Interviewer: The target is an HU family DNA-binding protein from Marinobacter.

Target sequence: MRKPELAASIAERTGLTREKASEVITTVTDQISAAAARGEDTTLIGFGTFNIRAREARDGRNPQTGAAIRIPASKTVGFKAGKALKDAFR

Starting minibinder: SLKEEAMRAFNKHESFIKNVNKELKKMEEEGASSEEIDKKLEELMKSGLDDLFVLMPLFEEIKAQQ

Backbone model:
């Protein structure tokens, strides 16, 4: 489904204009995306959770040699479907 | 069917998540800064969250049939 089709569906169901529905879609996607960039989880109750695992770049030590090392930044994204969503497929 | 559409959308969403992680790992291996990783993650998520908007309406419709 493309954004224009989704916006039209939202407008029809809610009474919003298609333009306003498009703004809603953009706001939701922007907020979830920004939270992910901050390393924050987002939970949609009854649906699922976007989990973010983050590690900042830092200095550390090799525990075997004691040598200074640079530990690079990393992020990993997961999506965990909620039980209700998984059960809907059965 | 409605369940088949929901499953296809879910599989596409999982593939999107895997691709996001693949791109981030590549940047990490190339030595990208945390700022570069954060910005890329935000861009990838913005471009691919359309599957969420496919899954949520289908899920609500499935629940309404129960």
């Amino acid at each position: 489904m493309r954004k224009p089709e989704l916006a039209a569906s939202i407008a029809e169901r809610t009474g919003l204009t298609r333009e306003k529905a498009s703004e809603v879609i953009t706001t939701v996607t922007d907020q979830i995306s920004a939270a992910a960039a901050r390393g924050e989880d987002t939970t949609l109750i009854g649906f699922g959770t976007f989990n973010i695992r983050a590690r900042e770049a830092r200095d550390g030590r090799n525990p075997q040699t004691g040598a200074a090392i640079r530990i690079p930044a990393s992020k990993t994204v997961g999506f965990k479907a909620g039980k209700a969503l998984k059960d809907a497929f059965r | 069917s409605l369940k088949e559409e929901a499953m296809r959308a879910f599989n596409k969403h999982e593939s999107f998540i895997k691709n996001v992680n693949k791109e981030l790992k590549k940047m990490e291996e190339e030595g990208a800064s945390s700022e570069e990783i954060d910005k890329k993650l935000e861009e990838l998520m913005k471009s691919g969250l359309d599957d969420l908007f496919v899954l949520m309406p289908l899920f609500e419709e499935i629940k309404a049939q129960q």

Designer: All structures and binding effects here come from a computer model's assessment of the interface, not from measurement.

Interviewer: The first design is L52→W/V54→I/F59→Y. Binder L52 touches target L44, F47 and F50, V54 meets target M1, and F59 lies against target G46, F47, A84, L85 and A88. What happens?

Designer: Predicted binding is reduced, so the start remains the reference. None of the new residues keeps a steady contact. Larger side chains may fit this hydrophobic surface poorly, though no single mutation can be blamed.

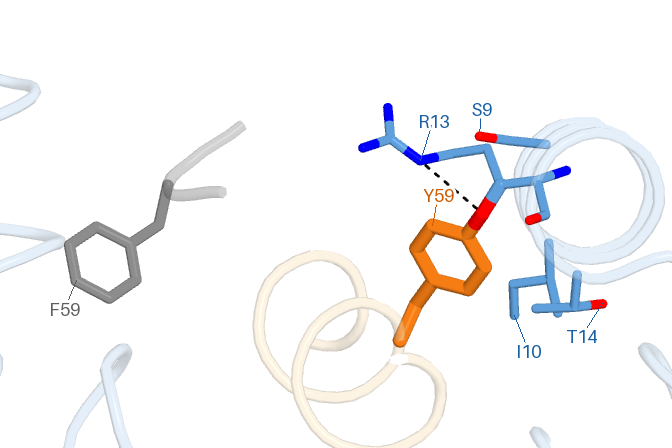
F59→Y near target S9, I10, R13 and T14, with the old binder overlaid on the new pose, old side chain gray, new orange and target residues blue. These views use one predicted model apiece and draw its polar contacts as dashes; the text counts only contacts that most of the models share.

Interviewer: What about P57→E, where the helix 2 proline has no stable target contact?

Designer: It brings a predicted gain and becomes the reference. The glutamate touches target M1, hydrogen-bonds to S9 and forms a salt bridge with R13. These polar partners probably suit it, and removing proline may also steady the helix.

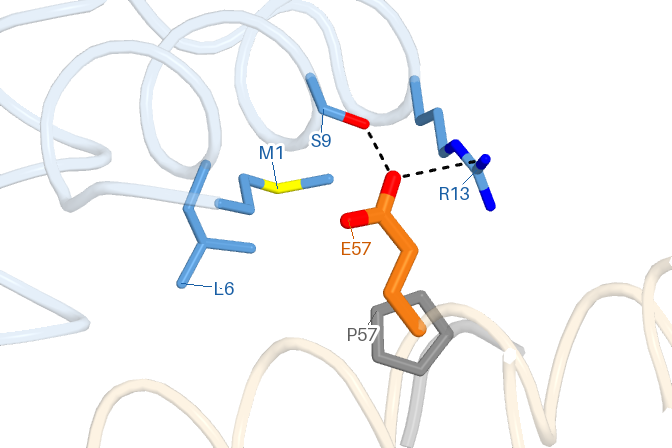
P57→E with target M1, L6, S9 and R13.

Interviewer: And V20→R, replacing a helix 1 valine that grazes target V77?

Designer: The calculation strongly disfavors it and finds no reliable pose. A long, charged side chain may not fit beside that nonpolar residue.

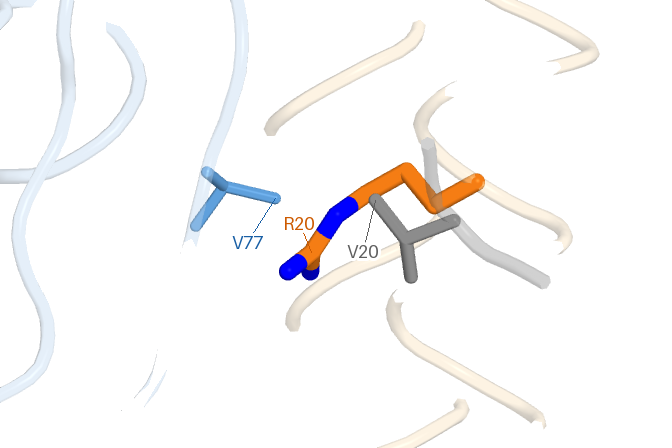
V20→R with target V77.

Interviewer: Next is F10→Y/S34→A/E42→K. Binder F10 rests on target F79, A81 and F89, S34 brushes target A73, and E42 meets target S33 and A34.

Designer: Predicted binding is essentially unchanged, so the reference stays. All three keep their contacts, suggesting that position 10 accepts another aromatic ring and position 42 needs no negative charge.

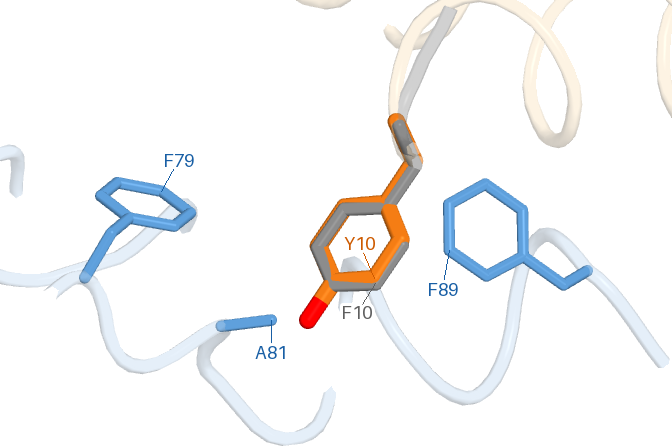
F10→Y with target F79, A81 and F89.

Interviewer: How does L41→D fare? This helix 2 leucine sits against target A36, A37 and V77.

Designer: It gives a large predicted loss, and the binder cannot be placed with confidence. Burying a carboxylate among nonpolar side chains is probably too costly.

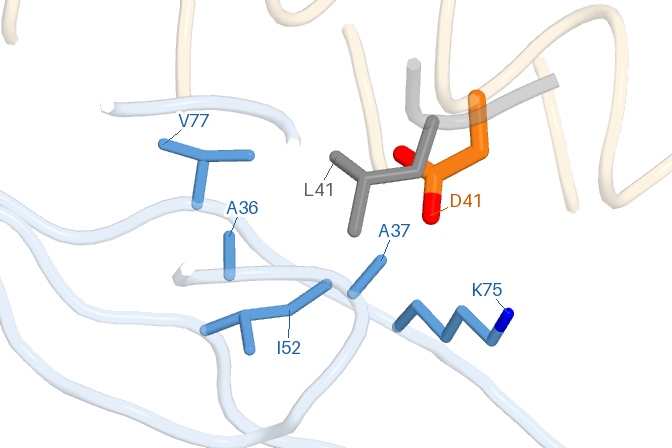
L41→D with target A36, A37, I52, K75 and V77.

Interviewer: And N11→E, at a helix 1 position without a lasting target contact?

Designer: The score is about level, and the mutation is not kept. The glutamate finds no partner either, which likely explains the indifference.

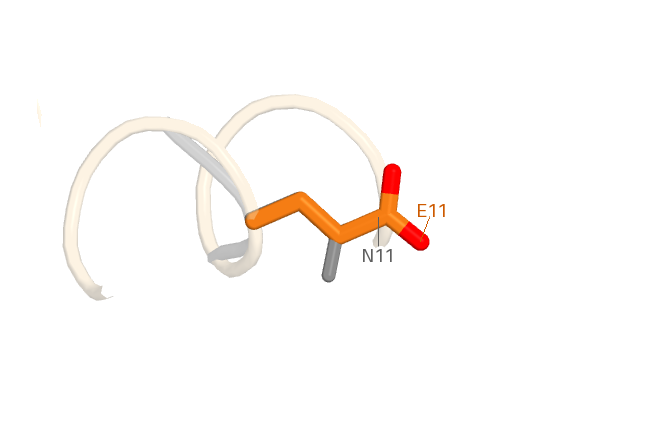
N11→E, with no target residue near enough to draw.

Interviewer: What does S34→A do alone, given the serine's light touch on target A73?

Designer: Predicted binding is effectively unchanged, and serine stays. Alanine makes the same glancing contact, so the hydroxyl seems to add little here.

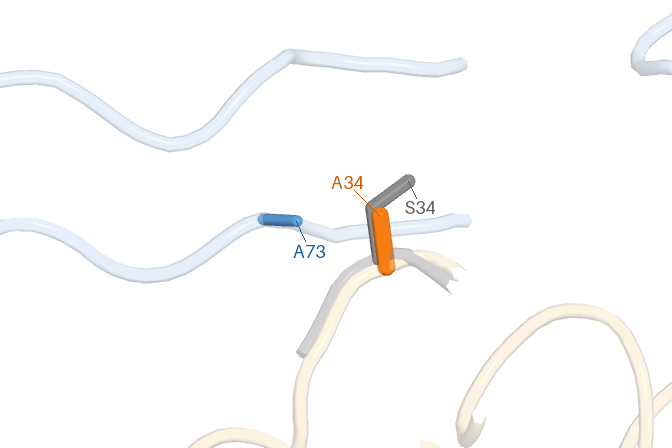
S34→A with target A73.

Interviewer: Then comes E28→S/K46→R/F53→L. Binder E28 touches target S74 and hydrogen-bonds to the K75 backbone. Binder K46 meets target D30 and S33, while F53 contacts target L6, I25 and V28.

Designer: This design is superior by the score, so all three mutations join E57 in the reference. Binder S28 hydrogen-bonds to the target's A73 backbone, R46 adds a salt bridge with target D30, and L53 rests on target L6 and T29. Binder S34 also gains a hydrogen bond to target E56. The new polar links may help, but the contributions cannot be separated.

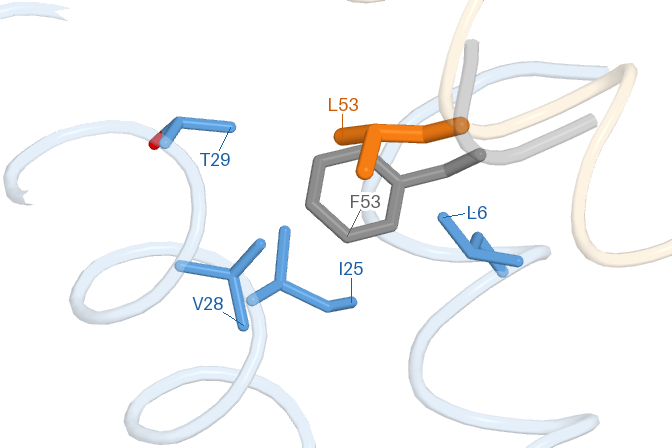
F53→L with target L6, I25, V28 and T29.

Interviewer: What about I17→L/L24→F/L53→D? Binder I17 touches target V77, L24 touches target K75, and L53 has the contacts just described.

Designer: Predicted binding is sharply reduced, with no dependable pose. Aspartate beside the target's hydrophobic L6 is a plausible cause, although the two helix 1 changes could also interfere.

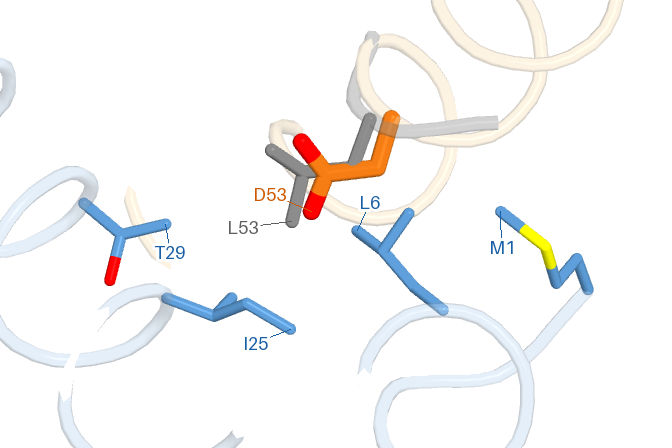
L53→D with target M1, L6, I25 and T29.

Interviewer: Consider N21→Q/D38→L/L49→Y. Binder N21 hydrogen-bonds to the target's V77 backbone, D38 forms a salt bridge with target K75, and L49 nestles against target T29 and I32.

Designer: It is far inferior by the score, and its placement is uncertain. Lengthening the amide, removing the charge or adding a bulky ring could each upset the fit.

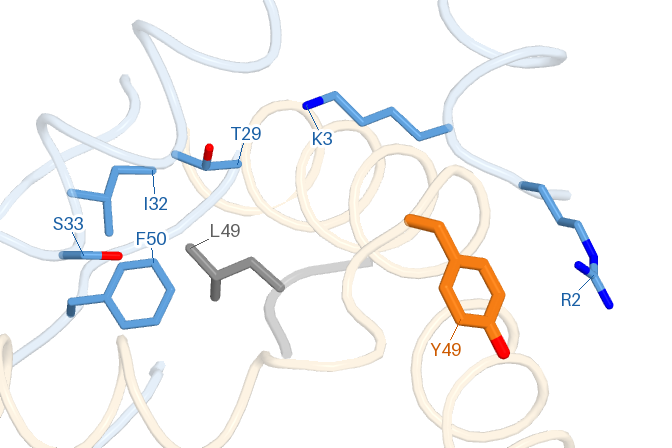
L49→Y overlaid on the earlier design's pose, near target T29, I32, S33 and F50.

Interviewer: And F10→L/E60→R/I62→Q? Binder F10 lies on target F79, A81 and F89, while E60 and I62 only skim target R13 and A88, respectively.

Designer: This is predicted to weaken binding. Binder L10 holds no steady contact, R60 brings positive charge close to target R13, and Q62 remains peripheral. Lost aromatic packing and charge repulsion may both contribute.

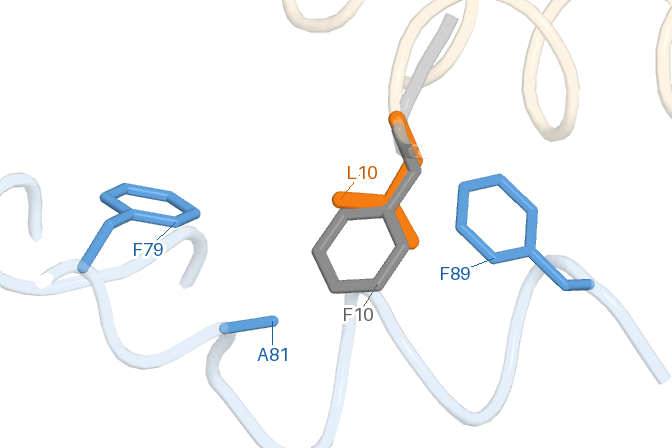
F10→L with target F79, A81 and F89.

Interviewer: Next is S28→E/E42→A/R46→K. Binder S28 bonds to the target's A73 backbone, E42 covers target S33, A34 and A37, and R46 pairs with target D30.

Designer: The calculation disfavors it. Binder E28 recovers its bond to the target's K75 backbone, but A42 hardly reaches the surface and K46 misses target D30. Reduced contact along that target helix is a possible reason.

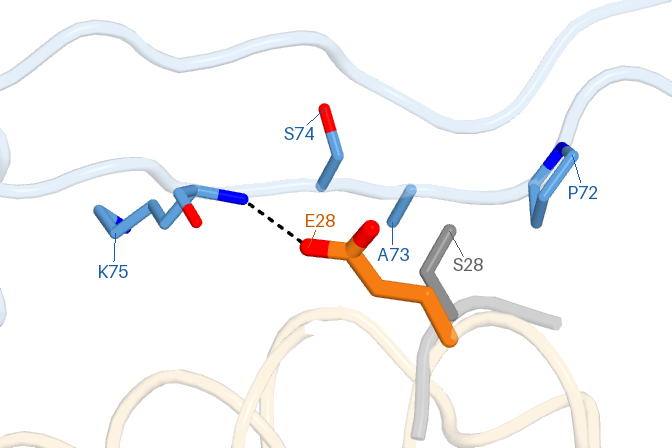
S28→E with target P72, A73, S74 and K75.

Interviewer: How about K3→E/E42→T/F59→Y? Binder K3 hydrogen-bonds to the target's R90 backbone, E42 sits as before, and F59 contacts target F47, A84, L85 and A88.

Designer: The result is a predicted loss. Binder E3 touches target F89 instead of R90, T42 makes only faint contact, and Y59 loses target L85. Several small losses may add up.

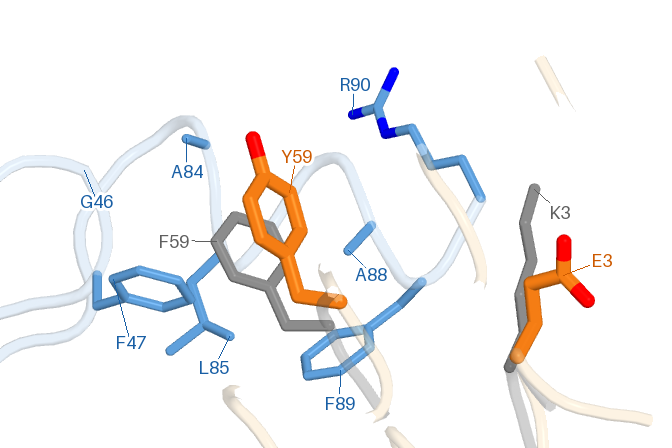
F59→Y and K3→E with target F47, A84, L85, A88, F89 and R90.

Interviewer: What follows from S28→A/L52→Q/E61→Q? Binder S28 bonds to target A73, L52 sits among target F47, F50 and F79, and E61 brushes target R13.

Designer: Predicted binding is greatly reduced. Binder A28 loses the hydrogen bond, Q52 keeps only target F50, and F10 loses its packing, although Q61 bonds to target S9. A polar amide probably suits the aromatic cluster poorly.

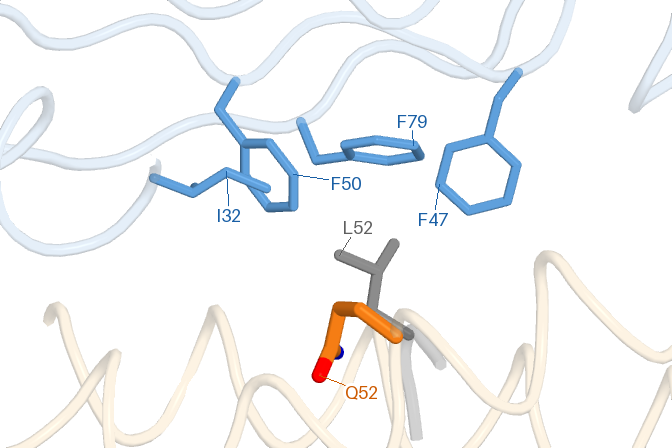
L52→Q with target I32, F47, F50 and F79.

Interviewer: And M45→L? The helix 2 methionine spans target S33, A36 and F50.

Designer: The calculation shows no clear preference, so methionine stays. Leucine retains only target S33, but binder L49 now reaches target F50, perhaps compensating.

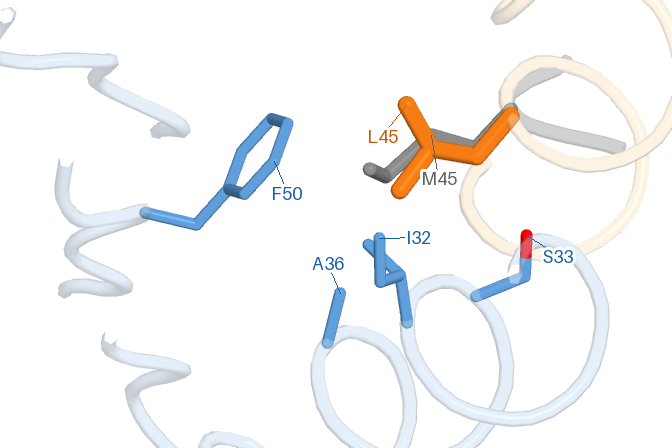
M45→L with target I32, S33, A36 and F50.

Interviewer: Take N21→H/E42→M/L52→V. Binder N21 engages target T76 and V77, E42 meets target S33, A34 and A37, and L52 occupies the phenylalanine cluster.

Designer: It is strongly disfavored by the calculation. Binder H21 loses the backbone bond to target V77, M42 loses target A34, and V52 no longer reaches target F79. The missing bond and shorter hydrophobic side chain are plausible causes.

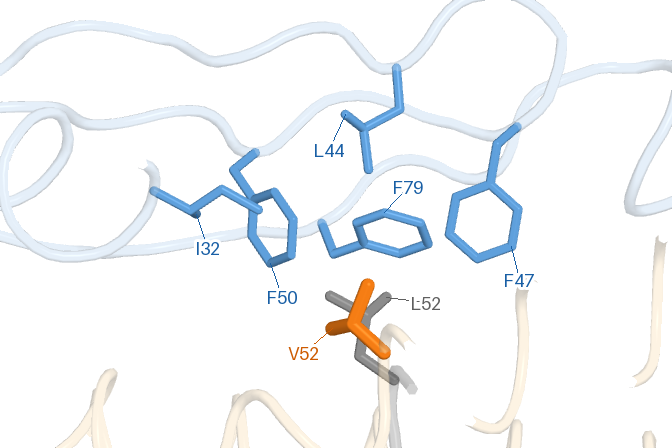
L52→V with target I32, L44, F47, F50 and F79.

Interviewer: What about I37→K/L41→W/M45→N? Along helix 2, I37 touches target A73, L41 meets target A36, K75 and V77, and M45 reaches target S33, A36 and F50.

Designer: The predicted loss is large, and no convincing pose emerges. Adding charge, bulk and polarity together probably disrupts this hydrophobic stripe.

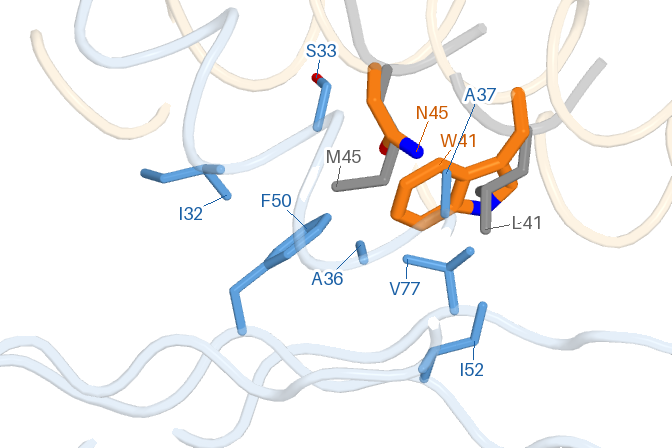
L41→W and M45→N with target S33, A36, A37, F50 and V77.

Interviewer: And F10→V/L49→F/E57→Q? Binder F10 contacts target F79, A81 and F89, L49 meets target T29 and I32, and E57 hydrogen-bonds to target S9.

Designer: It is predicted to weaken binding substantially. Binder F49 adds target S33 and F50, but V10 keeps only target F89, and Q57 loses the hydrogen bond. Those losses may outweigh the added packing, or the new ring may shift the binder.

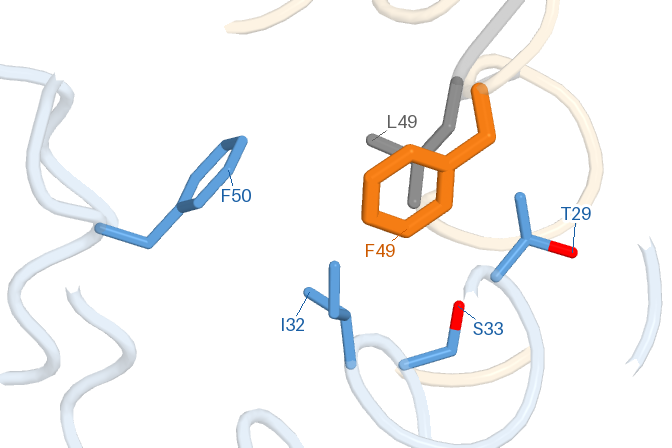
L49→F with target T29, I32, S33 and F50.

Interviewer: How does H13→E/I17→V/E60→D fare? Binder H13 lies against target F50 and F79, I17 meets target V77, and E60 grazes target R13.

Designer: By the score, it is much inferior. Binder V17 and D60 keep similar contacts, but E13 scarcely reaches target F50, and both it and binder F10 lose target F79. A carboxylate is probably a poor neighbor for those rings.

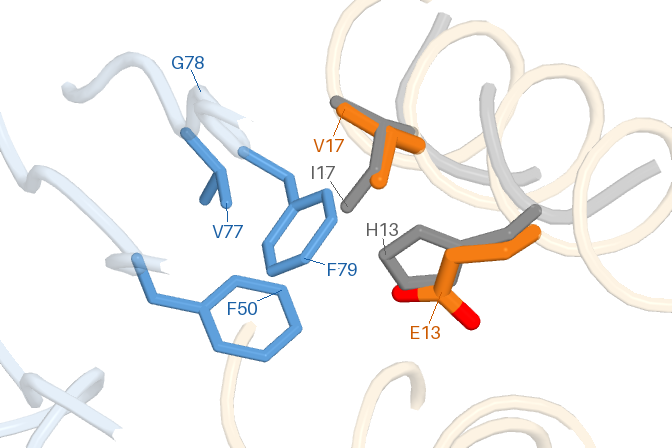
I17→V and H13→E with target F50, V77, G78 and F79.

Interviewer: Which design is best overall?

Designer: The one carrying E28→S/K46→R/F53→L/P57→E. Its predicted binding is greatly improved over the start, and its interface is modelled with confidence.

Final sequence: SLKEEAMRAFNKHESFIKNVNKELKKMSEEGASSEEIDKKLEELMRSGLDDLLVLMELFEEIKAQQ

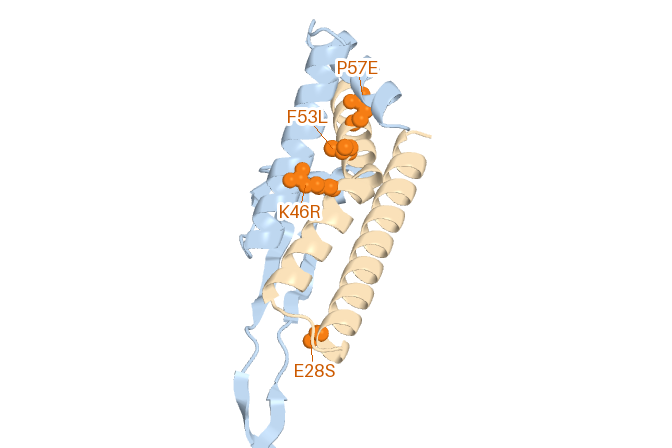
The final complex, with the target pale blue, the binder pale orange and side chains that differ from the start as orange spheres.

Interviewer: What does this target want from a binder?

Designer: The predictions favor a closely fitted hydrophobic core. On the binder, that means an aromatic ring at 10, with H13 and L52 against the target's phenylalanines, F59 by target F47 and L85, and leucines at 41, 49 and 53.

Around that core, they favor polar partners: binder N21 and S28 for the target's backbone, D38 for target K75, R46 for target D30, and E57 near target S9. Only E57's benefit is isolated, and most other preferences are inferred from combined mutations.

Binder positions 11, 34 and 45 show some tolerance. The predictions argue against aspartate at 41 or arginine at 20 and, less directly, against polar or shortened core side chains, extra bulk at 41, 49 or 52, and positive charge beside target R13.